Side-chain substitutions in a minibinder for molybdenum cofactor biosynthesis protein B

Our target is bacterial molybdenum cofactor biosynthesis protein B: MARVKSNRFVPLNIAILTVSNSRGPEQDTAGDLLQQKVIDSGHHVLNRQLHKANIYKVRAEVATWIASDDIDVVLISGGTGLTPDDITPSAIDVLFDVSVSGFGELFRHLSCSQIGTSSLQSRALAGLSNRTLVVAMPGSPNACATAWDEILCQQLDSRCGPCNFVAELKSHRVEQCHSREMN

We start from this 90-residue minibinder: GFEGLSEEQRQAVIAMLKARRAELKAQIAVSRAEANEIIAKFKKLLNSDDDDLKAYEENTVELMAVRRYTLGLEKQLEEVLDMLQEVRSQ

Co-folded model of the target and the binder:
């Protein structure tokens, strides 16, 4: 019954991380786009950070969000290529309890229709840990739009069928526990 | 299931489950407070320019261990709540 759709929209709390050695907050168009899409979908952006490509600092930030009581989704843009500075997959895959391999597969499939075999160069990935969905995507605004518009907006919408992620997340579980604890 | 219990037996099961519920809720609160202390240490490290890589790794290991322990307690609480709902519907 997990991931079964519902008639009621459930607002989620989302954290956004940009991993970039070259961009500051004023040049973070991909992070701005993700933030706007989250808000326009009816969700909340509770935290937004930018870090350089330091594997330990990226891992630490994501771990704190996973461990928090109120972050449902972590969206990470950047650091998913194949260069030595592309540390995002290595930083976060050790934090997953369950890999969501279908995200990367679907993302590369959609990306392939846009850029052909260059989609091989992207290590986009996702996983679940502590009722938190962690998603990493390439740092371009177009890649972030593809990930959100084609995959995430539906999978983070409790009303979207046949299945979505919302039932596995903290906000849905907290509501169920509170209602049942009243006895 | 809980079929076949006398009313006295059913009330005893309910009382035991309620006691377990209270115990789990207290344990979860303690474990969440421990996680929040580790998160505060992380926020201090993330705001500093120190490259204490050992501190980052040690705190990450500790935080994930506490988080996994808390998740285990939360799953047990969900099971207790399920059993309470089931026994009360008899």
């Amino acid at each position: 019954m997990a991931r079964v759709k519902s008639n009621r929209f459930v607002p989620l709390n989302i954290a956004i991380l940009t991993v970039s050695n070259s961009r500051g907050p004023e040049q973070d168009t991909a992070g701005d786009l993700l933030q706007q899409k989250v808000i326009d979908s009816g969700h909340h952006v509770l935290n937004r950070q930018l870090h350089k490509a330091n594997i330990y600092k990226v891992r630490a930030e994501v771990a704190t969000w996973i461990a928090s009581d109120d972050i449902d989704v972590v969206l990470i843009s950047g650091g998913t290529g194949l260069t030595p500075d592309d540390i995002t997959p290595s930083a976060i895959d050790v934090l997953f309890d369950v890999s969501v391999s279908g995200f990367g597969e679907l993302f590369r499939h959609l990306s392939c229709s846009q850029i052909g075999t260059s989609s091989l160069q992207s290590r986009a990935l996702a996983g679940l840990s502590n009722r938190t969905l962690v998603v990493a995507m390439p740092g371009s605004p177009n890649a972030c739009a593809t990930a959100w518009d084609e995959i995430l907006c539906q999978q983070l919408d409790s009303r979207c069928g046949p299945c979505n992620f919302v039932a596995e997340l903290k906000s849905h579980r907290v509501e169920q526990c509170h209602s049942r604890e009243m006895n | 299931g809980f079929e076949g219990l006398s009313e006295e037996q059913r009330q005893a099961v309910i009382a035991m489950l309620k006691a377990r519920r209270a115990e789990l809720k207290a344990q979860i609160a303690v474990s969440r407070a421990e996680a929040n202390e580790i998160i505060a240490k992380f926020k201090k490290l993330l705001n500093s320019d120190d490259d204490d890589l050992k501190a980052y790794e040690e705190n990450t290991v500790e935080l994930m261990a506490v988080r996994r322990y808390t998740l285990g307690l939360e799953k047990q609480l969900e099971e207790v709540l399920d059993m309470l709902q089931e026994v009360r519907s008899q």

Every structure and every statement about binding here comes from computational prediction, not measurement.

With N36H, our first candidate is predicted to bind about as tightly as its parent, the starting design. In the binder's first helix, N36 only grazes target D69, and histidine finds no lasting partner. Elsewhere, binder E74 loses its salt bridge to target R131, at no apparent cost. We keep the parent.

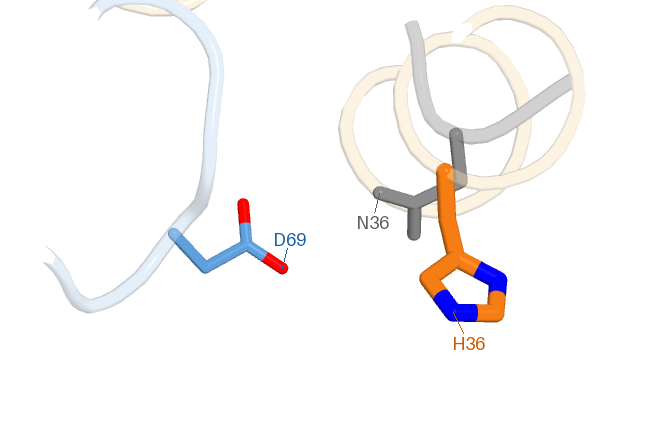
N36H beside target D69, with the old side chain gray, the new one orange and target residues blue. Each close-up shows one of several predicted models, with close polar atoms joined by dashes; the description keeps to bonds found in a majority of the models.

R32H probably leaves the binder holding on less tightly, according to the prediction. R32, also in the first helix, forms a salt bridge with target D69. With histidine, the complex cannot be modelled reliably, so we can only infer that a shorter, mostly neutral side chain serves that carboxylate poorly.

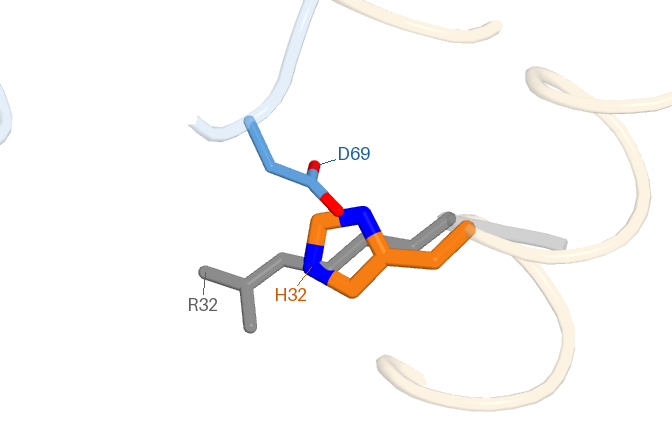
R32H shown with target D69.

After R32K/K75N, we expect a gain in affinity over the parent. Lysine keeps the salt bridge to target D69 and also packs against it. In the second helix, K75 only brushes target R131, whereas N75 hydrogen-bonds to target R173. Binder E74 switches its salt bridge from R131 to R173, and binder E57 settles against target Y56. We cannot credit either substitution alone, and both go forward in the new parent.

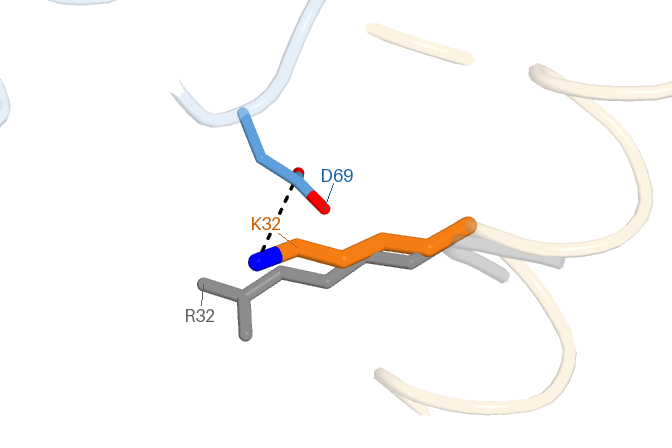
R32K shown with target D69.

With E74R, the modelled binder appears to bind less tightly. This second-helix position trades its salt bridge with target R173 for one with target D69, and binder F42 picks up target T64. Those additions seem not to repay the loss, perhaps because a positive charge is unwelcome among the target's nearby arginines.

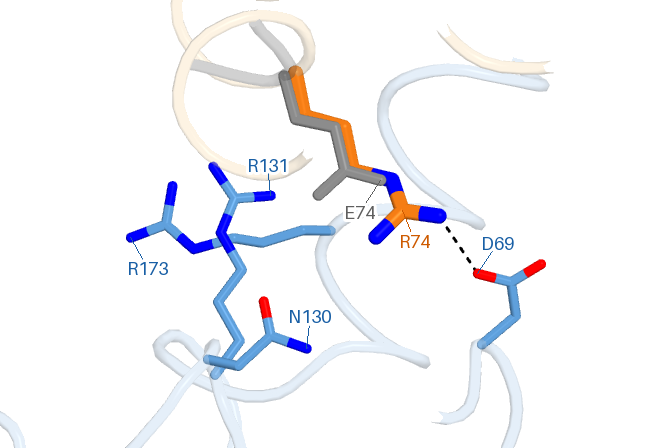
E74R among target D69, N130, R131 and R173.

L71T probably leaves predicted binding about where it is. Leucine, in the second helix, rests against target R131, while threonine hydrogen-bonds to target N130 instead. A polar contact plausibly compensates for the lost packing, and the parent stays.

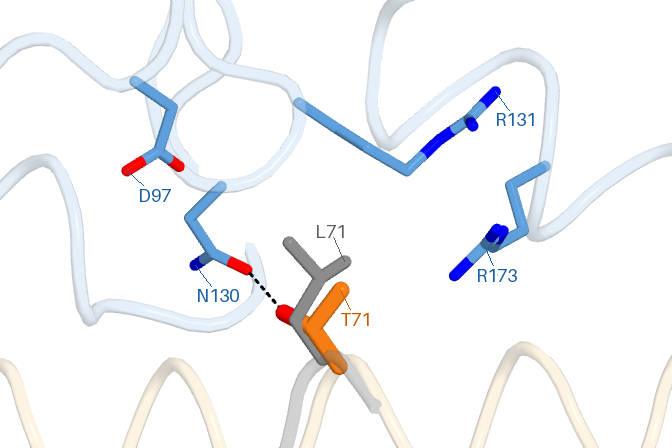
L71T among target D97, N130, R131 and R173.

After R68I/R88N, we expect a large loss in affinity. Both sit in the second helix, where R68 forms a salt bridge with target D97 and R88 hardly reaches target N183. The candidate has no dependable bound structure. Removing the charge opposite D97 is the likelier cause, but the two substitutions are not tested separately.

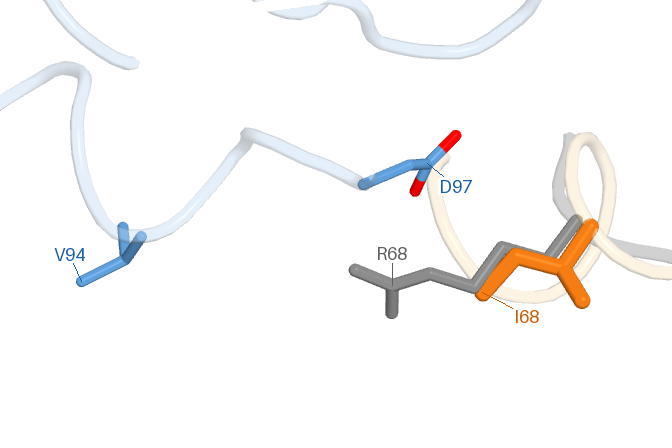
R68I shown with target V94 and D97.

With T60A, the binder is predicted to hold the target about as tightly. Threonine and alanine both lie against target R59 from the second helix, suggesting that threonine's hydroxyl and extra methyl add little. We retain T60.

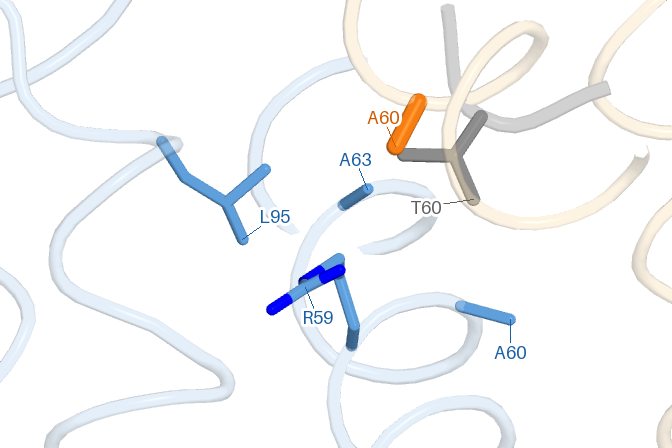
T60A among target R59, A60, A63 and L95.

F42Y, too, probably leaves computed affinity about level. In the first helix, phenylalanine contacts target A60, and tyrosine reaches both A60 and T64. There seems to be room for the hydroxyl but no clear reward, so the parent stands.

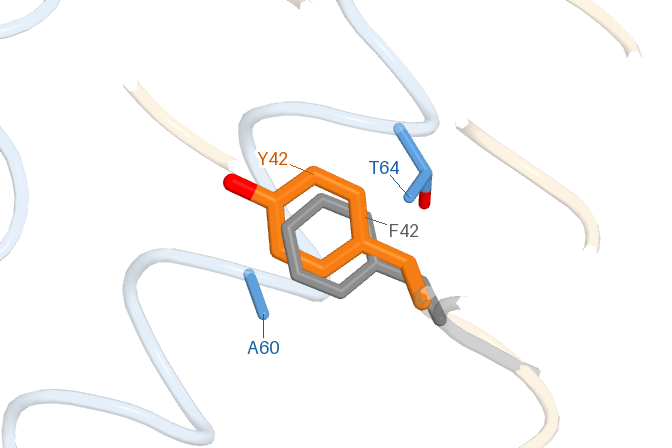
F42Y beside target A60 and T64.

After N75K/L81S, the binder is expected to lose affinity relative to the parent. There, N75 hydrogen-bonds to target R173, and L81, further along the second helix, nestles against target C177 and R180. The candidate cannot be placed with confidence. Restoring a positive charge near R173 could hurt, as could replacing a hydrophobic leucine with a small polar serine.

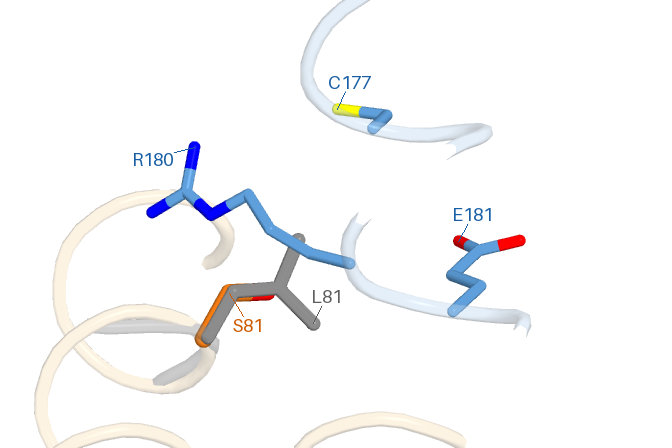
L81S laid onto the parent's pose, with target C177, R180 and E181.

With R67N, modelled binding appears weaker. From the second helix, R67 packs against target A67 and N130, forms a salt bridge with target D97 and hydrogen-bonds to target S129. Asparagine keeps the packing but neither polar interaction, which may leave its amide at the interface without a good partner.

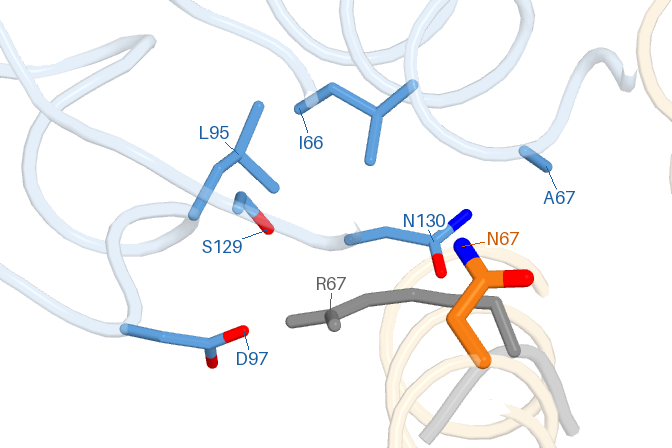
R67N among target I66, A67, L95, D97, S129 and N130.

R67N/Q85R probably loosens the predicted grip as well. Of the contacts made by R67, asparagine now keeps only target A67. Near the end of the second helix, Q85 scarcely meets target R180, and arginine puts a like charge beside it. Binder N75 gains a hydrogen bond to target R131. Repulsion may contribute, though R67N is already unfavorable alone.

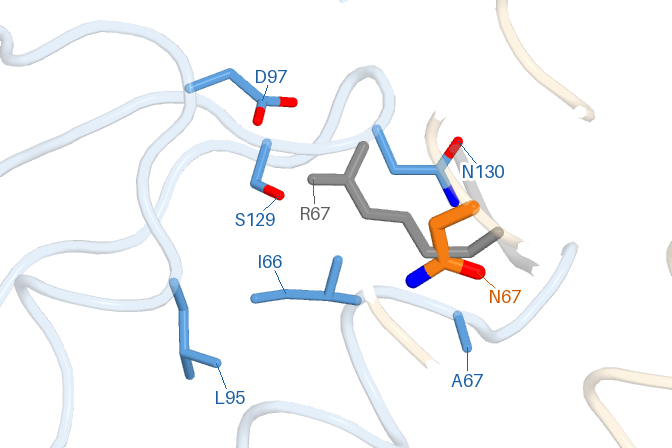
R67N, from R67N/Q85R, among target I66, A67, L95, D97, S129 and N130.

After E74Y, we expect affinity to fall far below the parent's. The glutamate pairs with target R173, and with tyrosine no trustworthy binding arrangement emerges. Since both arginine and a neutral aromatic ring do worse here, the negative charge is probably what matters.

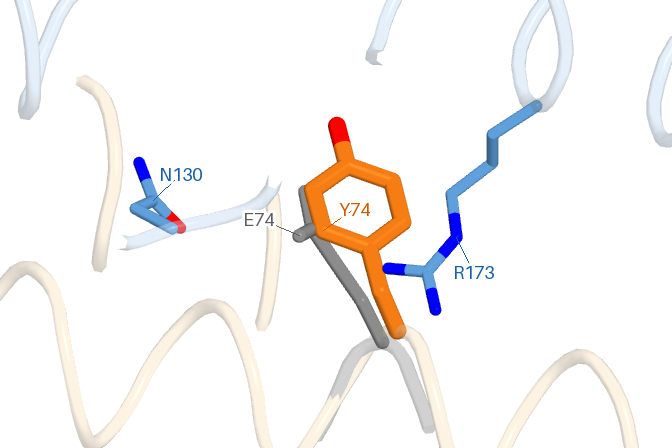
E74Y laid onto the parent's pose, with target N130 and R173.

With F42P, the binder is predicted to bind far less tightly. The ring that rests on target A60 is gone, and the binder's placement becomes uncertain. Proline lacks the backbone amide hydrogen that a helix relies on, so it may distort the first helix as well as removing packing.

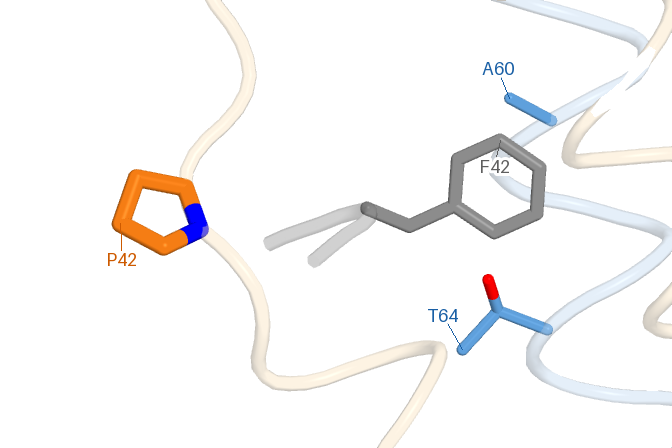
F42P laid onto the parent's pose, with target A60 and T64.

K32H probably leaves the modelled binder less tightly bound. Histidine still lies against target D69, but offers a hydrogen bond in place of lysine's salt bridge. Together with R32H, this suggests that D69 prefers a full positive charge opposite it.

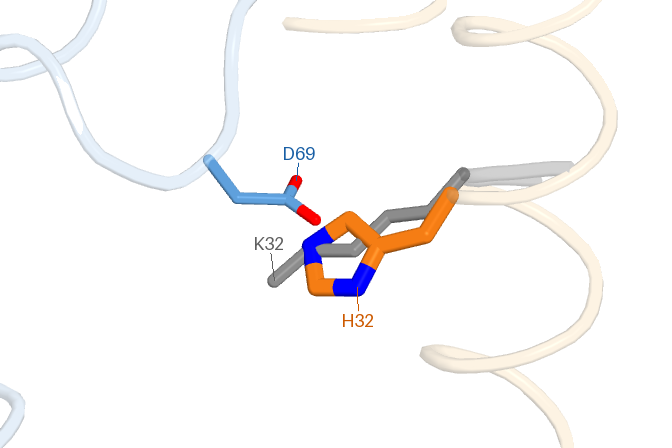
K32H shown with target D69.

After I39F/D82E, a loss in affinity is expected. In the first helix, phenylalanine covers target T64 and A67 just as isoleucine does. In the second, D82 has a salt bridge to target R180, which the longer glutamate hardly contacts. Binder F42 gains target T64, while binder Y56 loses target A60. Either substitution could be responsible, but notice that preserving a charge need not preserve its salt bridge.

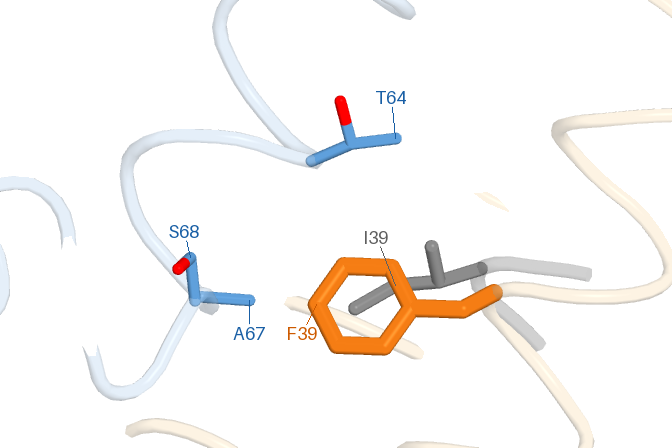
I39F beside target T64, A67 and S68.

With R67A, the binder is predicted to bind much more tightly. Alanine touches only target A67, giving up arginine's contacts with target D97, S129 and N130. Elsewhere, binder F42 and L63 gain packing against target T64, and binder R68 gains a hydrogen bond to the backbone of target L95, although binder E57 leaves target Y56. Shortening alone cannot explain this, since asparagine does worse than arginine. Perhaps a small nonpolar group lets the helices seat more closely without burying an unpaired amide. This candidate becomes the parent.

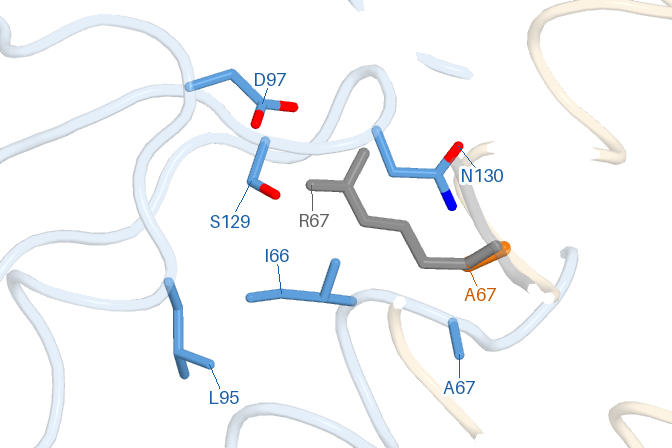
R67A among target I66, A67, L95, D97, S129 and N130.

F42I probably leaves predicted binding much tighter again. Isoleucine meets the same target residues as phenylalanine, A60 and T64, so the differences lie further along. Binder L46 now reaches target H51, and in the binder's loop D49 forms a salt bridge with target K57, while D50 makes a backbone hydrogen bond to it. A compact hydrophobic side chain may let this end approach more closely than either aromatic ring allows, while preserving the helix as proline would not. We keep it.

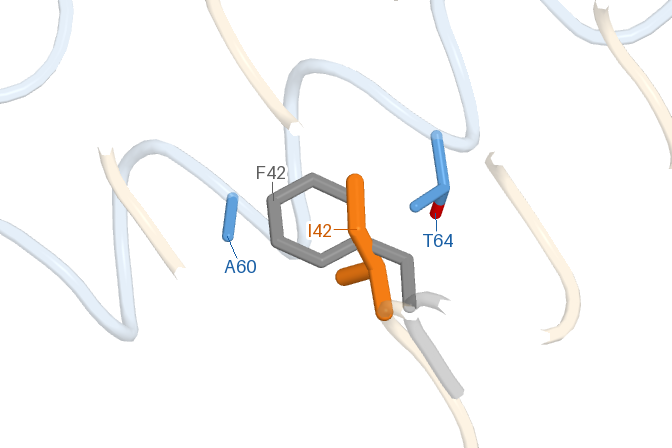
F42I beside target A60 and T64.

The best design overall carries R32K/F42I/R67A/K75N and is predicted to bind far more tightly than the start: GFEGLSEEQRQAVIAMLKARRAELKAQIAVSKAEANEIIAKIKKLLNSDDDDLKAYEENTVELMAVARYTLGLENQLEEVLDMLQEVRSQ

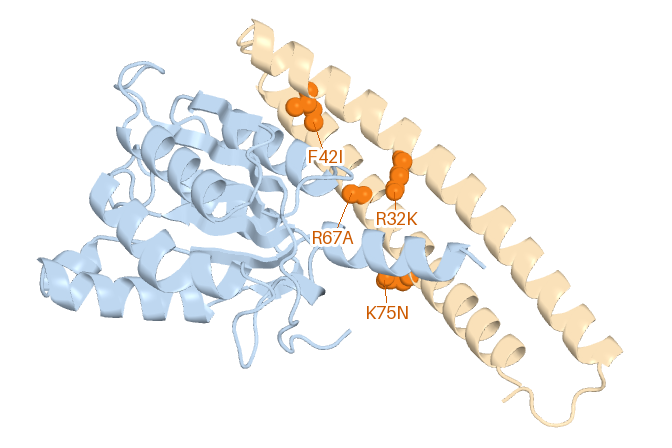
The whole final complex, with the target pale blue, the binder pale orange and the side chains that differ from the start as orange spheres.

So what does this target want? The predictions favor a snug, largely hydrophobic core, with binder I39, I42, Y56, L63 and M64 covering the target helix around A60, A63, T64 and A67. The large gains come from smaller side chains here: isoleucine at binder position 42 and alanine at 67. Binder positions 60 and 71 tolerate alanine and threonine respectively, and position 36 seems to contribute little.

Around that core, the predictions favor complementary polar groups. Binder K32 and R68 supply positive charges for target D69 and D97. Binder D49 and D51 pair with target K57, while binder E74, E78 and D82 meet the target's R173 and R180, with binder N75 hydrogen-bonding and L81 packing alongside. The evidence for charge is most direct at positions 32 and 74, since the others rest on paired substitutions or on modelled contacts alone.

On the binder, the predictions argue against histidine at 32, proline at 42, asparagine or a return to arginine at 67, and arginine or tyrosine at 74. Above all, they favor the fit of the whole interface, even when one side chain has to give up attractive contacts of its own.